Client: The target is a bacterial rhodanese domain-containing protein.

Target sequence: MQAPPVHQRDFIMVFRNILPLVMNLESISTEELNGILAQENVHVFDMNDSSRWQQTHIPGAQNLDPNSISESDLNADKNSTLVFYCSNPMCRKAPNAAKKVKGMGFNDVRVLSAGITGWMSDGYEVEAA

Starting minibinder: QSLKERAEEAFRELLEVLPTEELRDQIRAMYRMMKAEVEQFKDGPKEVEEIYENFYDYFEIVKEIFRKRQ

Here is the predicted structure of the unmutated complex.
């Protein structure tokens, strides 16, 4: 199957990014995250329930409870790139966590709106615990 | 009214406010994603409830965006 035309792909990207858009949050695509995932200054946080994270997660992603995130849980410099994700573009846990973390003074906070579902659908590698 | 029923109603109402068939097709694809995810987690009632709640909230947000722009 050929990739859809660029215009159709733009609509797909819009609907993936609705939540961060309306919340004035920066988003990151699966392709972009895959390209930077190995950098030491990139920290990826999985907002899914621990059972779901144990079954599958983005390589190196840390599982945090979105309801009790503290600055020390992040273990990152304020200028590090922090990426939050949960299950799919409709999940609010990651954008809510990103908004809280921006309020803590972190300067580069992004949401992977595709979630673990979109990450896997786009063909990227996963880990299990 | 169950979370499933609310999510499905929100989906139908969203289709009514979208301005183009392309946008409606994208929302239909997201609805199919919801149903597939529910089937994947069918043995976990907490997970299924969470899926329906997330899709309901999302459909409502998008619906309000397009209603405000009409």
């Amino acid at each position: 199957m050929q990739a859809p035309p660029v215009h159709q792909r733009d609509f797909i990207m819009v609907f993936r990014n609705i939540l961060p858009l309306v919340m004035n949050l920066e988003s990151i695509s699966t392709e972009e995250l895959n390209g930077i995932l190995a950098q030491e200054n990139v920290h990826v946080f999985d907002m899914n329930d621990s059972s779901r994270w144990q079954q599958t997660h983005i390589p190196g992603a840390q599982n945090l409870d979105p309801n009790s995130i503290s600055e020390s849980d992040l273990n990152a410099d304020k200028n590090s790139t922090l990426v939050f994700y949960c299950s799919n573009p409709m999940c609010r846990k990651a954008p809510n966590a990103a908004k809280k973390v921006k309020g803590m003074g972190f300067n580069d906070v992004r949401v992977l709106s595709a979630g673990i579902t979109g990450w896997m659908s786009d063909g990227y590698e996963v880990e299990a615990a | 009214q169950s979370l499933k029923e609310r999510a499905e109603e929100a989906f139908r109402e969203l289709l009514e406010v979208l301005p183009t068939e392309e946008l409606r097709d994208q929302i239909r694809a997201m609805y199919r994603m919801m149903k597939a995810e529910v089937e994947q987690f069918k043995d976990g009632p907490k997970e299924v409830e969470e899926i329906y709640e997330n899709f309901y909230d999302y459909f409502e947000i998008v619906k309000e965006i397009f209603r405000k722009r009409q």

Consultant: All structures and effects on binding discussed here are computed, not measured.

Client: Will Phe55 to Met together with Tyr58 to Ala let the binder engage the target more strongly?

Consultant: No, less strongly, by prediction. Both original rings, in the binder's third helix, rest on the target's Met90. Tyr58 also packs against target Ile18 and Leu19 and hydrogen-bonds to the backbone of Phe15. The variant has no reliable bound position. Losing aromatic packing is a plausible cause, but neither substitution can be blamed alone. The starting sequence remains the working design.

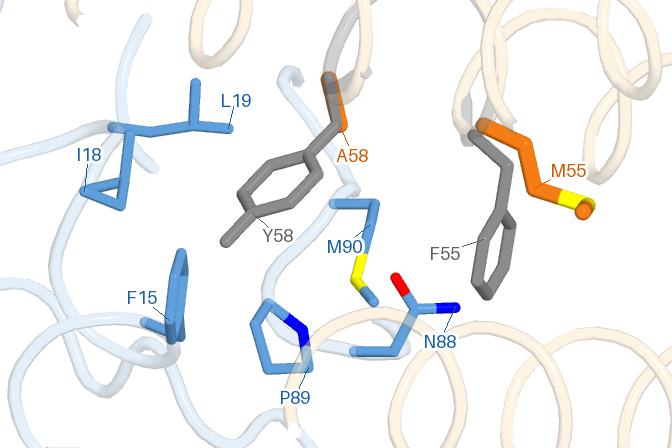
Phe55 to Met and Tyr58 to Ala, overlaid on the earlier pose, with old side chains gray, new ones orange and target residues, including Phe15, Ile18 and Met90, blue. Here and below, any dashes link polar atoms that lie close in one sampled model; some don't hold up in repeat predictions, and the text doesn't count them.

Client: Good or bad for binding: Ile27 to Ala?

Consultant: Good, in the prediction, so it joins the working design. Alanine at this second-helix position still touches the target's Phe15. Binder Leu18 now reaches that ring too, and binder Met34 gains target Asn88 and Pro89, although binder Glu50 loses its salt bridge to target Lys93. The smaller side chain may let its neighbours settle closer.

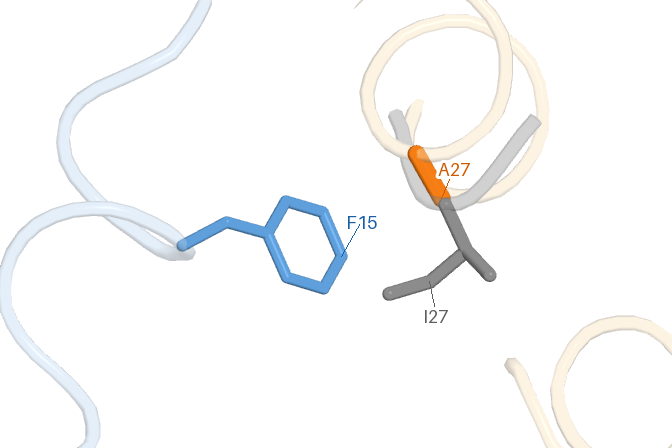
Ile27 to Ala beside target Phe15.

Client: Can you tell me whether Met34 to Gln improves or worsens binding?

Consultant: It improves predicted binding and is kept. Methionine, in the second helix, lies against the target's Asn88, Pro89, Met90 and Thr117; glutamine retains only Asn88 and Met90. A polar side chain may suit this spot, but the contacts alone don't explain the gain.

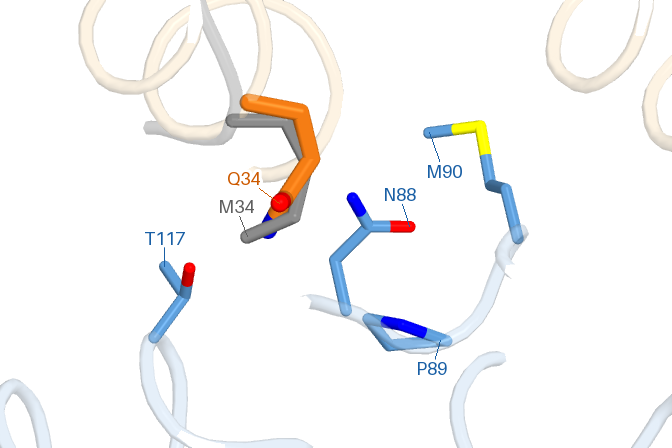
Met34 to Gln with target Asn88, Pro89, Met90 and Thr117.

Client: Is the Tyr58 to Phe variant predicted to strengthen or weaken binding?

Consultant: Predicted to weaken it, so tyrosine stays. Phenylalanine fills the same hydrophobic patch but lacks the hydroxyl that bonds to the backbone of target Phe15. Binder Leu18 and Ile65 also lose their contacts with target Phe15 and Ile18, respectively, so the cost may reflect shifted packing as well as the missing bond.

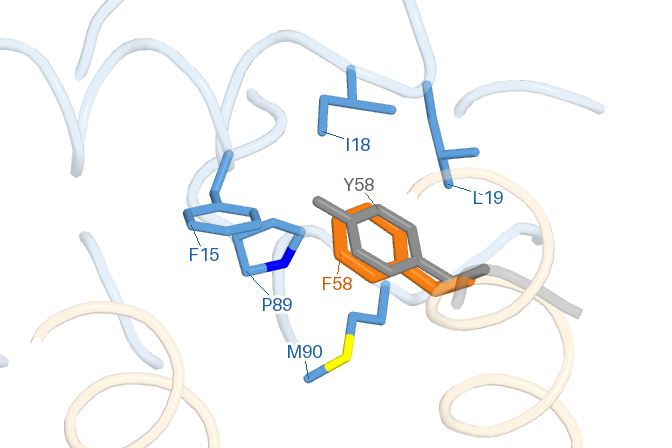
Tyr58 to Phe among target Phe15, Ile18, Leu19 and Met90.

Client: Will Gln26 to His make the binder hold on more strongly?

Consultant: No, the modelled binding is weaker, and glutamine stays. From the second helix, it lies against the target's Phe11 and Phe15. Histidine keeps Phe15, touches Ile12 and hydrogen-bonds to Gln8, but leaves Phe11, which may matter more than the new bond.

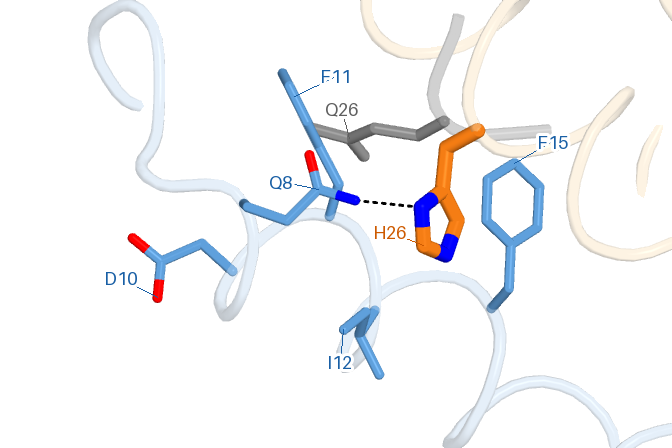
Gln26 to His near target Gln8, Phe11, Ile12 and Phe15.

Client: Is Asn54 to Leu good or bad for binding?

Consultant: Bad, by a large predicted margin, so it is dropped. Asparagine, in the third helix, only grazes the target's Met90 and Arg92, and leucine just brushes Met90. Elsewhere, binder Met33 leaves target Thr117, and binder Asp43 loses its salt bridge to target Arg52. The slight local contacts don't explain so large a loss; the binder may sit differently.

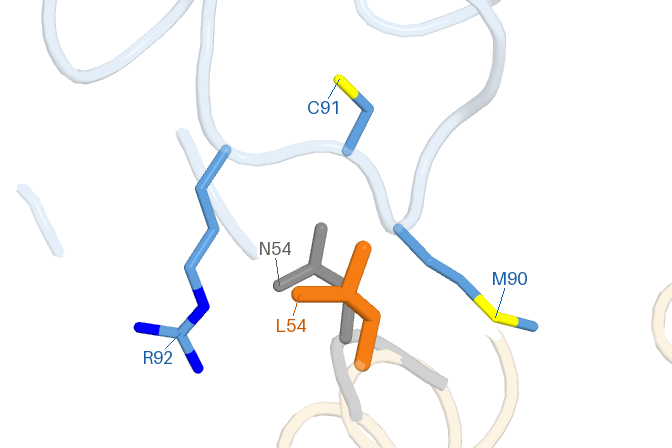
Asn54 to Leu near target Met90, Cys91 and Arg92.

Client: Does Leu23 to Gln, combined with Asp57 to Thr, improve or worsen binding?

Consultant: It worsens predicted binding, and neither is kept. Leu23, in the second helix, covers the target's Val14 and Phe15, whereas glutamine touches Phe11 instead. In the third helix, Asp57 forms a salt bridge with target Arg92 that uncharged threonine cannot replace. Binder Met30 also comes off target Met90. Either substitution could be responsible.

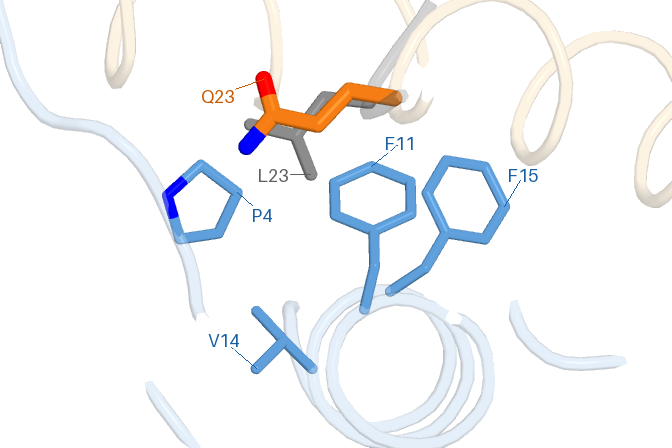
Leu23 to Gln with target Phe11, Val14 and Phe15.

Client: Is Phe59 to Gln predicted to strengthen or weaken binding?

Consultant: Predicted to strengthen it, and it enters the working design. The third-helix phenylalanine touches the target's Met90, while glutamine makes no lasting contact. However, binder Met33 gains target Asn88 and Pro89, and binder Glu37 hydrogen-bonds to target Ser87, even as binder Ala27 and Gln34 lose packing. Removing the ring perhaps lets the second helix fit this target loop better.

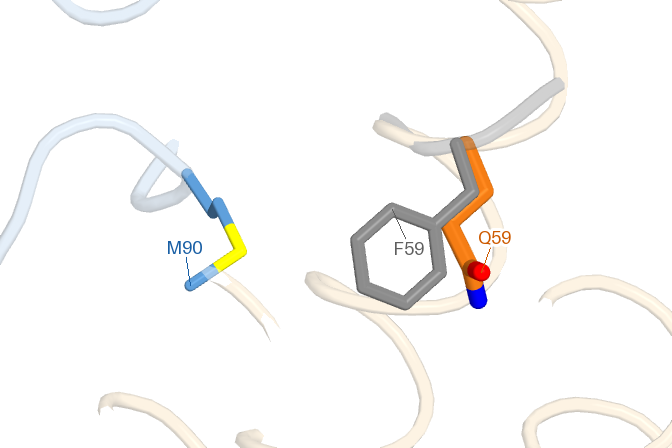
Phe59 to Gln beside target Met90.

Client: Will Gln26 to Glu let the binder engage more strongly?

Consultant: No, less strongly in the model, so it is set aside. Glutamate gains a salt bridge to the target's Arg16 and touches Ile12, but gives up glutamine's packing on Phe11 and its hydrogen bond to that residue's backbone. The bond from binder Glu37 to target Ser87 also goes. As with histidine, leaving Phe11 seems to outweigh a new polar contact.

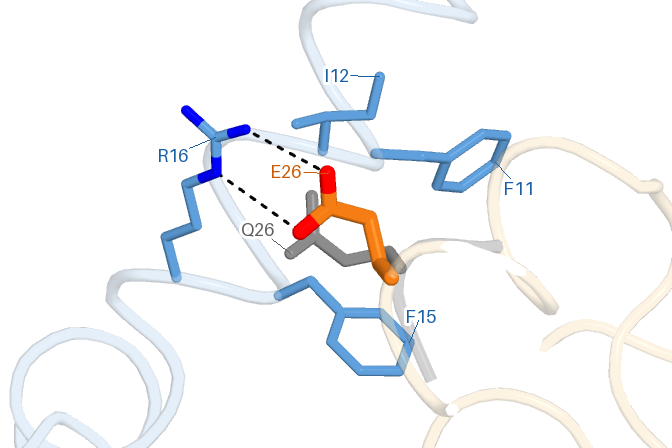
Gln26 to Glu with target Phe11, Ile12, Phe15 and Arg16.

Client: Good or bad for binding: Glu53 to Asp?

Consultant: Neither, by prediction, and the working design is unchanged. Glutamate, in the third helix, has no consistent partner, and the shorter aspartate only skims the target's Arg92. The charge is preserved and little is at stake.

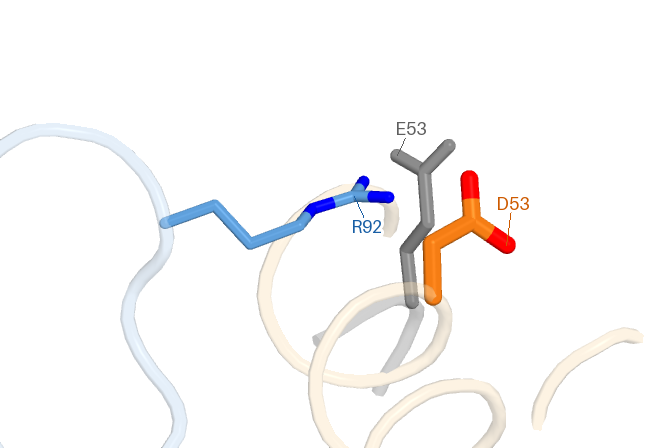
Glu53 to Asp near target Arg92.

Client: Can you tell me whether Phe55 to His improves or worsens binding?

Consultant: It greatly worsens predicted binding, so phenylalanine stays. That ring presses on the target's Met90, and with histidine no dependable bound arrangement emerges. A smaller, more polar ring is probably a poor partner for the greasy methionine.

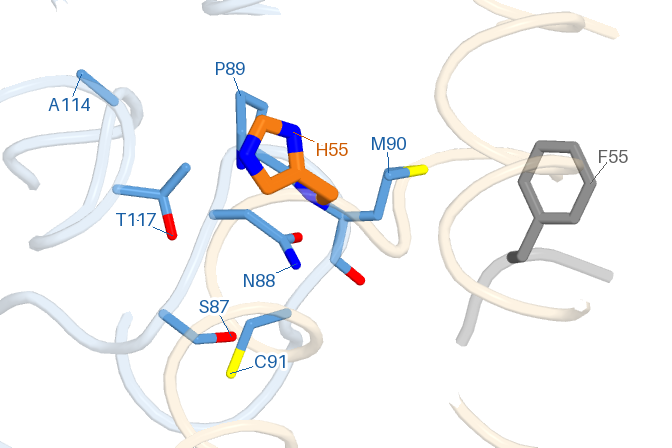
Phe55 to His, overlaid on the earlier pose, near target Asn88, Pro89, Met90 and Cys91.

Client: Is the Glu22 to Tyr variant expected to bind more strongly or more weakly?

Consultant: More weakly, by prediction, and it is not adopted. Glutamate, in the second helix, scarcely reaches the target's Phe11, while tyrosine leans on Gln8. These peripheral contacts offer no clear reason for the loss.

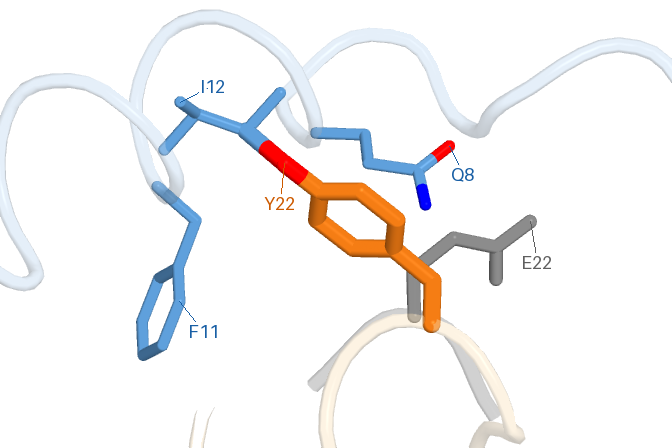
Glu22 to Tyr near target Gln8, Phe11 and Ile12.

Client: Will Phe41 to Tyr together with Arg69 to Leu strengthen engagement?

Consultant: Yes, predicted binding is stronger, and both are carried forward. In the second helix, Phe41 packs against the target's Arg52; tyrosine, with its added hydroxyl, instead hydrogen-bonds to target Asp49. Position 69, in the third helix, stays clear of the target either way. The new bond is a tempting explanation, but this candidate cannot separate the substitutions.

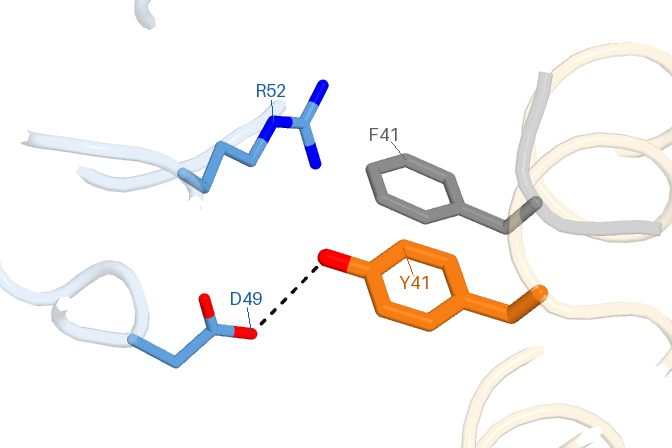
Phe41 to Tyr with target Asp49 and Arg52.

Client: Is Met33 to Gln good or bad for binding?

Consultant: Bad, according to the prediction, so methionine stays. It stretches from the second helix across the target's Asn88, Pro89, Met90 and Thr117. Glutamine keeps Asn88 and hydrogen-bonds to Thr117 but abandons Pro89 and Met90. That nonpolar packing appears to be worth more.

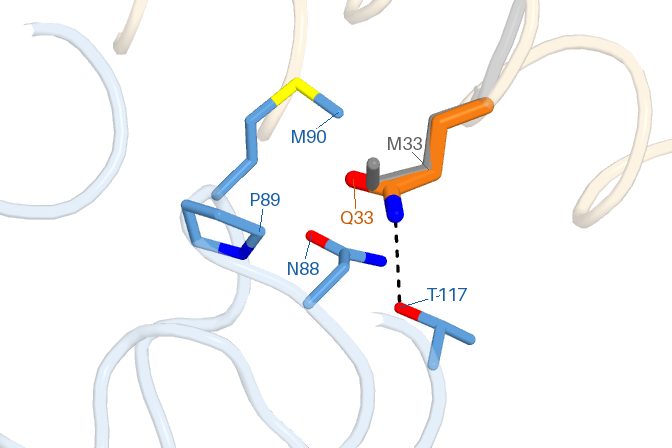
Met33 to Gln with target Asn88, Pro89, Met90 and Thr117.

Client: Does Tyr58 to Ile improve or worsen binding?

Consultant: It worsens predicted binding sharply and is discarded. Tyrosine spans the target's Phe15, Ile18, Leu19 and Met90, while the isoleucine variant finds no convincing placement. Being hydrophobic seems insufficient: a short, branched side chain probably cannot bridge the target's helix and loop as a ring does.

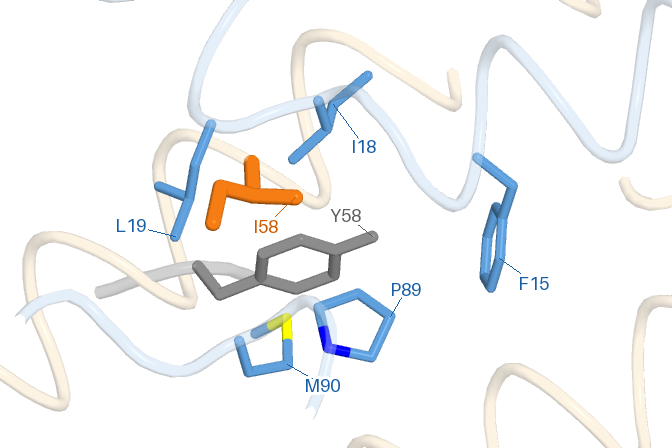
Tyr58 to Ile among target Phe15, Ile18, Leu19 and Met90.

Client: Is Gln34 to Asn predicted to strengthen or weaken binding?

Consultant: Predicted to strengthen it, so the working design takes asparagine. Both amides barely reach the target's Met90, which leaves the gain unexplained by contacts. Together with the earlier replacement of methionine, it suggests that a compact polar residue suits this position.

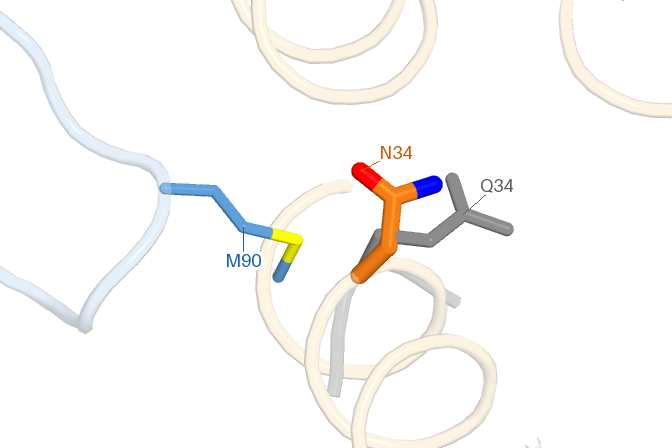
Gln34 to Asn beside target Met90.

Client: In this working design, will Tyr58 to Phe let the binder engage more strongly?

Consultant: No, about as strongly in the prediction, and tyrosine is retained. The hydrogen bond to target Phe15's backbone disappears again, but binder Gln26 now bonds to that backbone, perhaps compensating. The ring adds target Leu19, while binder Ile61 loses target Ile18 and Val22. The ring looks essential, whereas the hydroxyl's value seems to depend on its surroundings.

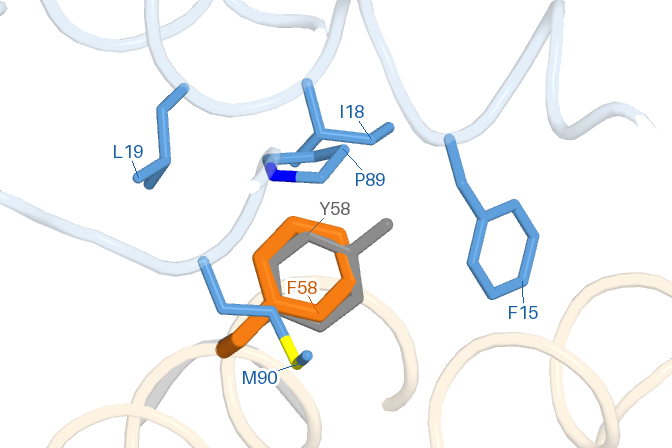
Tyr58 to Phe with target Phe15, Ile18, Leu19 and Met90.

Client: Good or bad for binding: Met33 to Trp?

Consultant: Bad, with a large predicted loss, so methionine remains. Tryptophan keeps the target's Pro89 and Thr117 but misses Asn88 and Met90. Binder Tyr58 also trades its packing on target Phe15 for Pro89. Like glutamine, tryptophan loses Met90, and its rigid bulk may disturb the wider interface too.

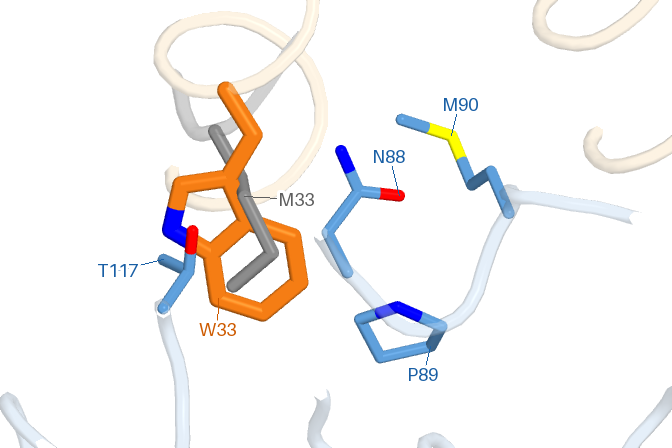
Met33 to Trp with target Asn88, Pro89, Met90 and Thr117.

Client: Which design comes out best overall?

Consultant: The one carrying Ala27, Asn34, Tyr41, Gln59 and Leu69. Its predicted binding is far better than the start's, with a confidently modelled interface.

Final sequence: QSLKERAEEAFRELLEVLPTEELRDQARAMYRMNKAEVEQYKDGPKEVEEIYENFYDYQEIVKEIFRKLQ

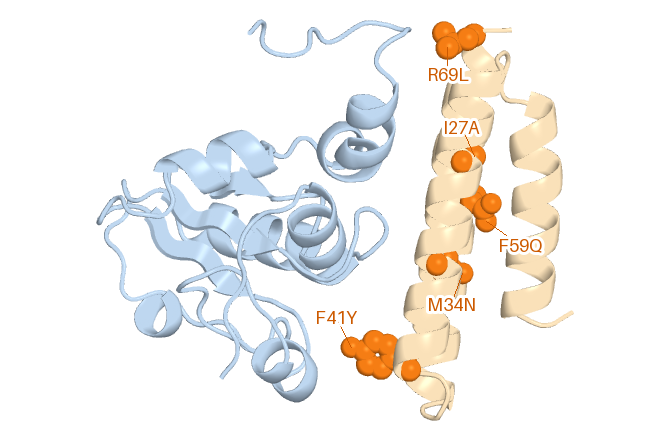
The final complex, with the target pale blue, the binder pale orange and side chains that differ from the start as orange spheres.

Client: What does this target want from a binder?

Consultant: The predictions favor nonpolar cover over two target patches: the helical face bearing Phe11, Phe15 and Ile18, and the loop from Asn88 to Met90. On the binder, that means an aromatic ring at 58 spanning both, preferably tyrosine, with phenylalanine at 55 and flexible methionine at 33 against the loop. Binder Leu18, Leu23, Met30, Ile61 and Val62 complete the packing, and Gln26 lies along target Phe11. The favored design adds polar links from binder Glu37 to target Arg52 and Ser87, and from binder Tyr41 to target Asp49.

Smaller or more polar residues are favored at binder positions 27, 34 and 59, so more contact is not always better. The predictions argue against removing the ring at 58, histidine at 55, leucine at 54, tryptophan at 33, and trading established packing at 26 or 33 for a new hydrogen bond or salt bridge.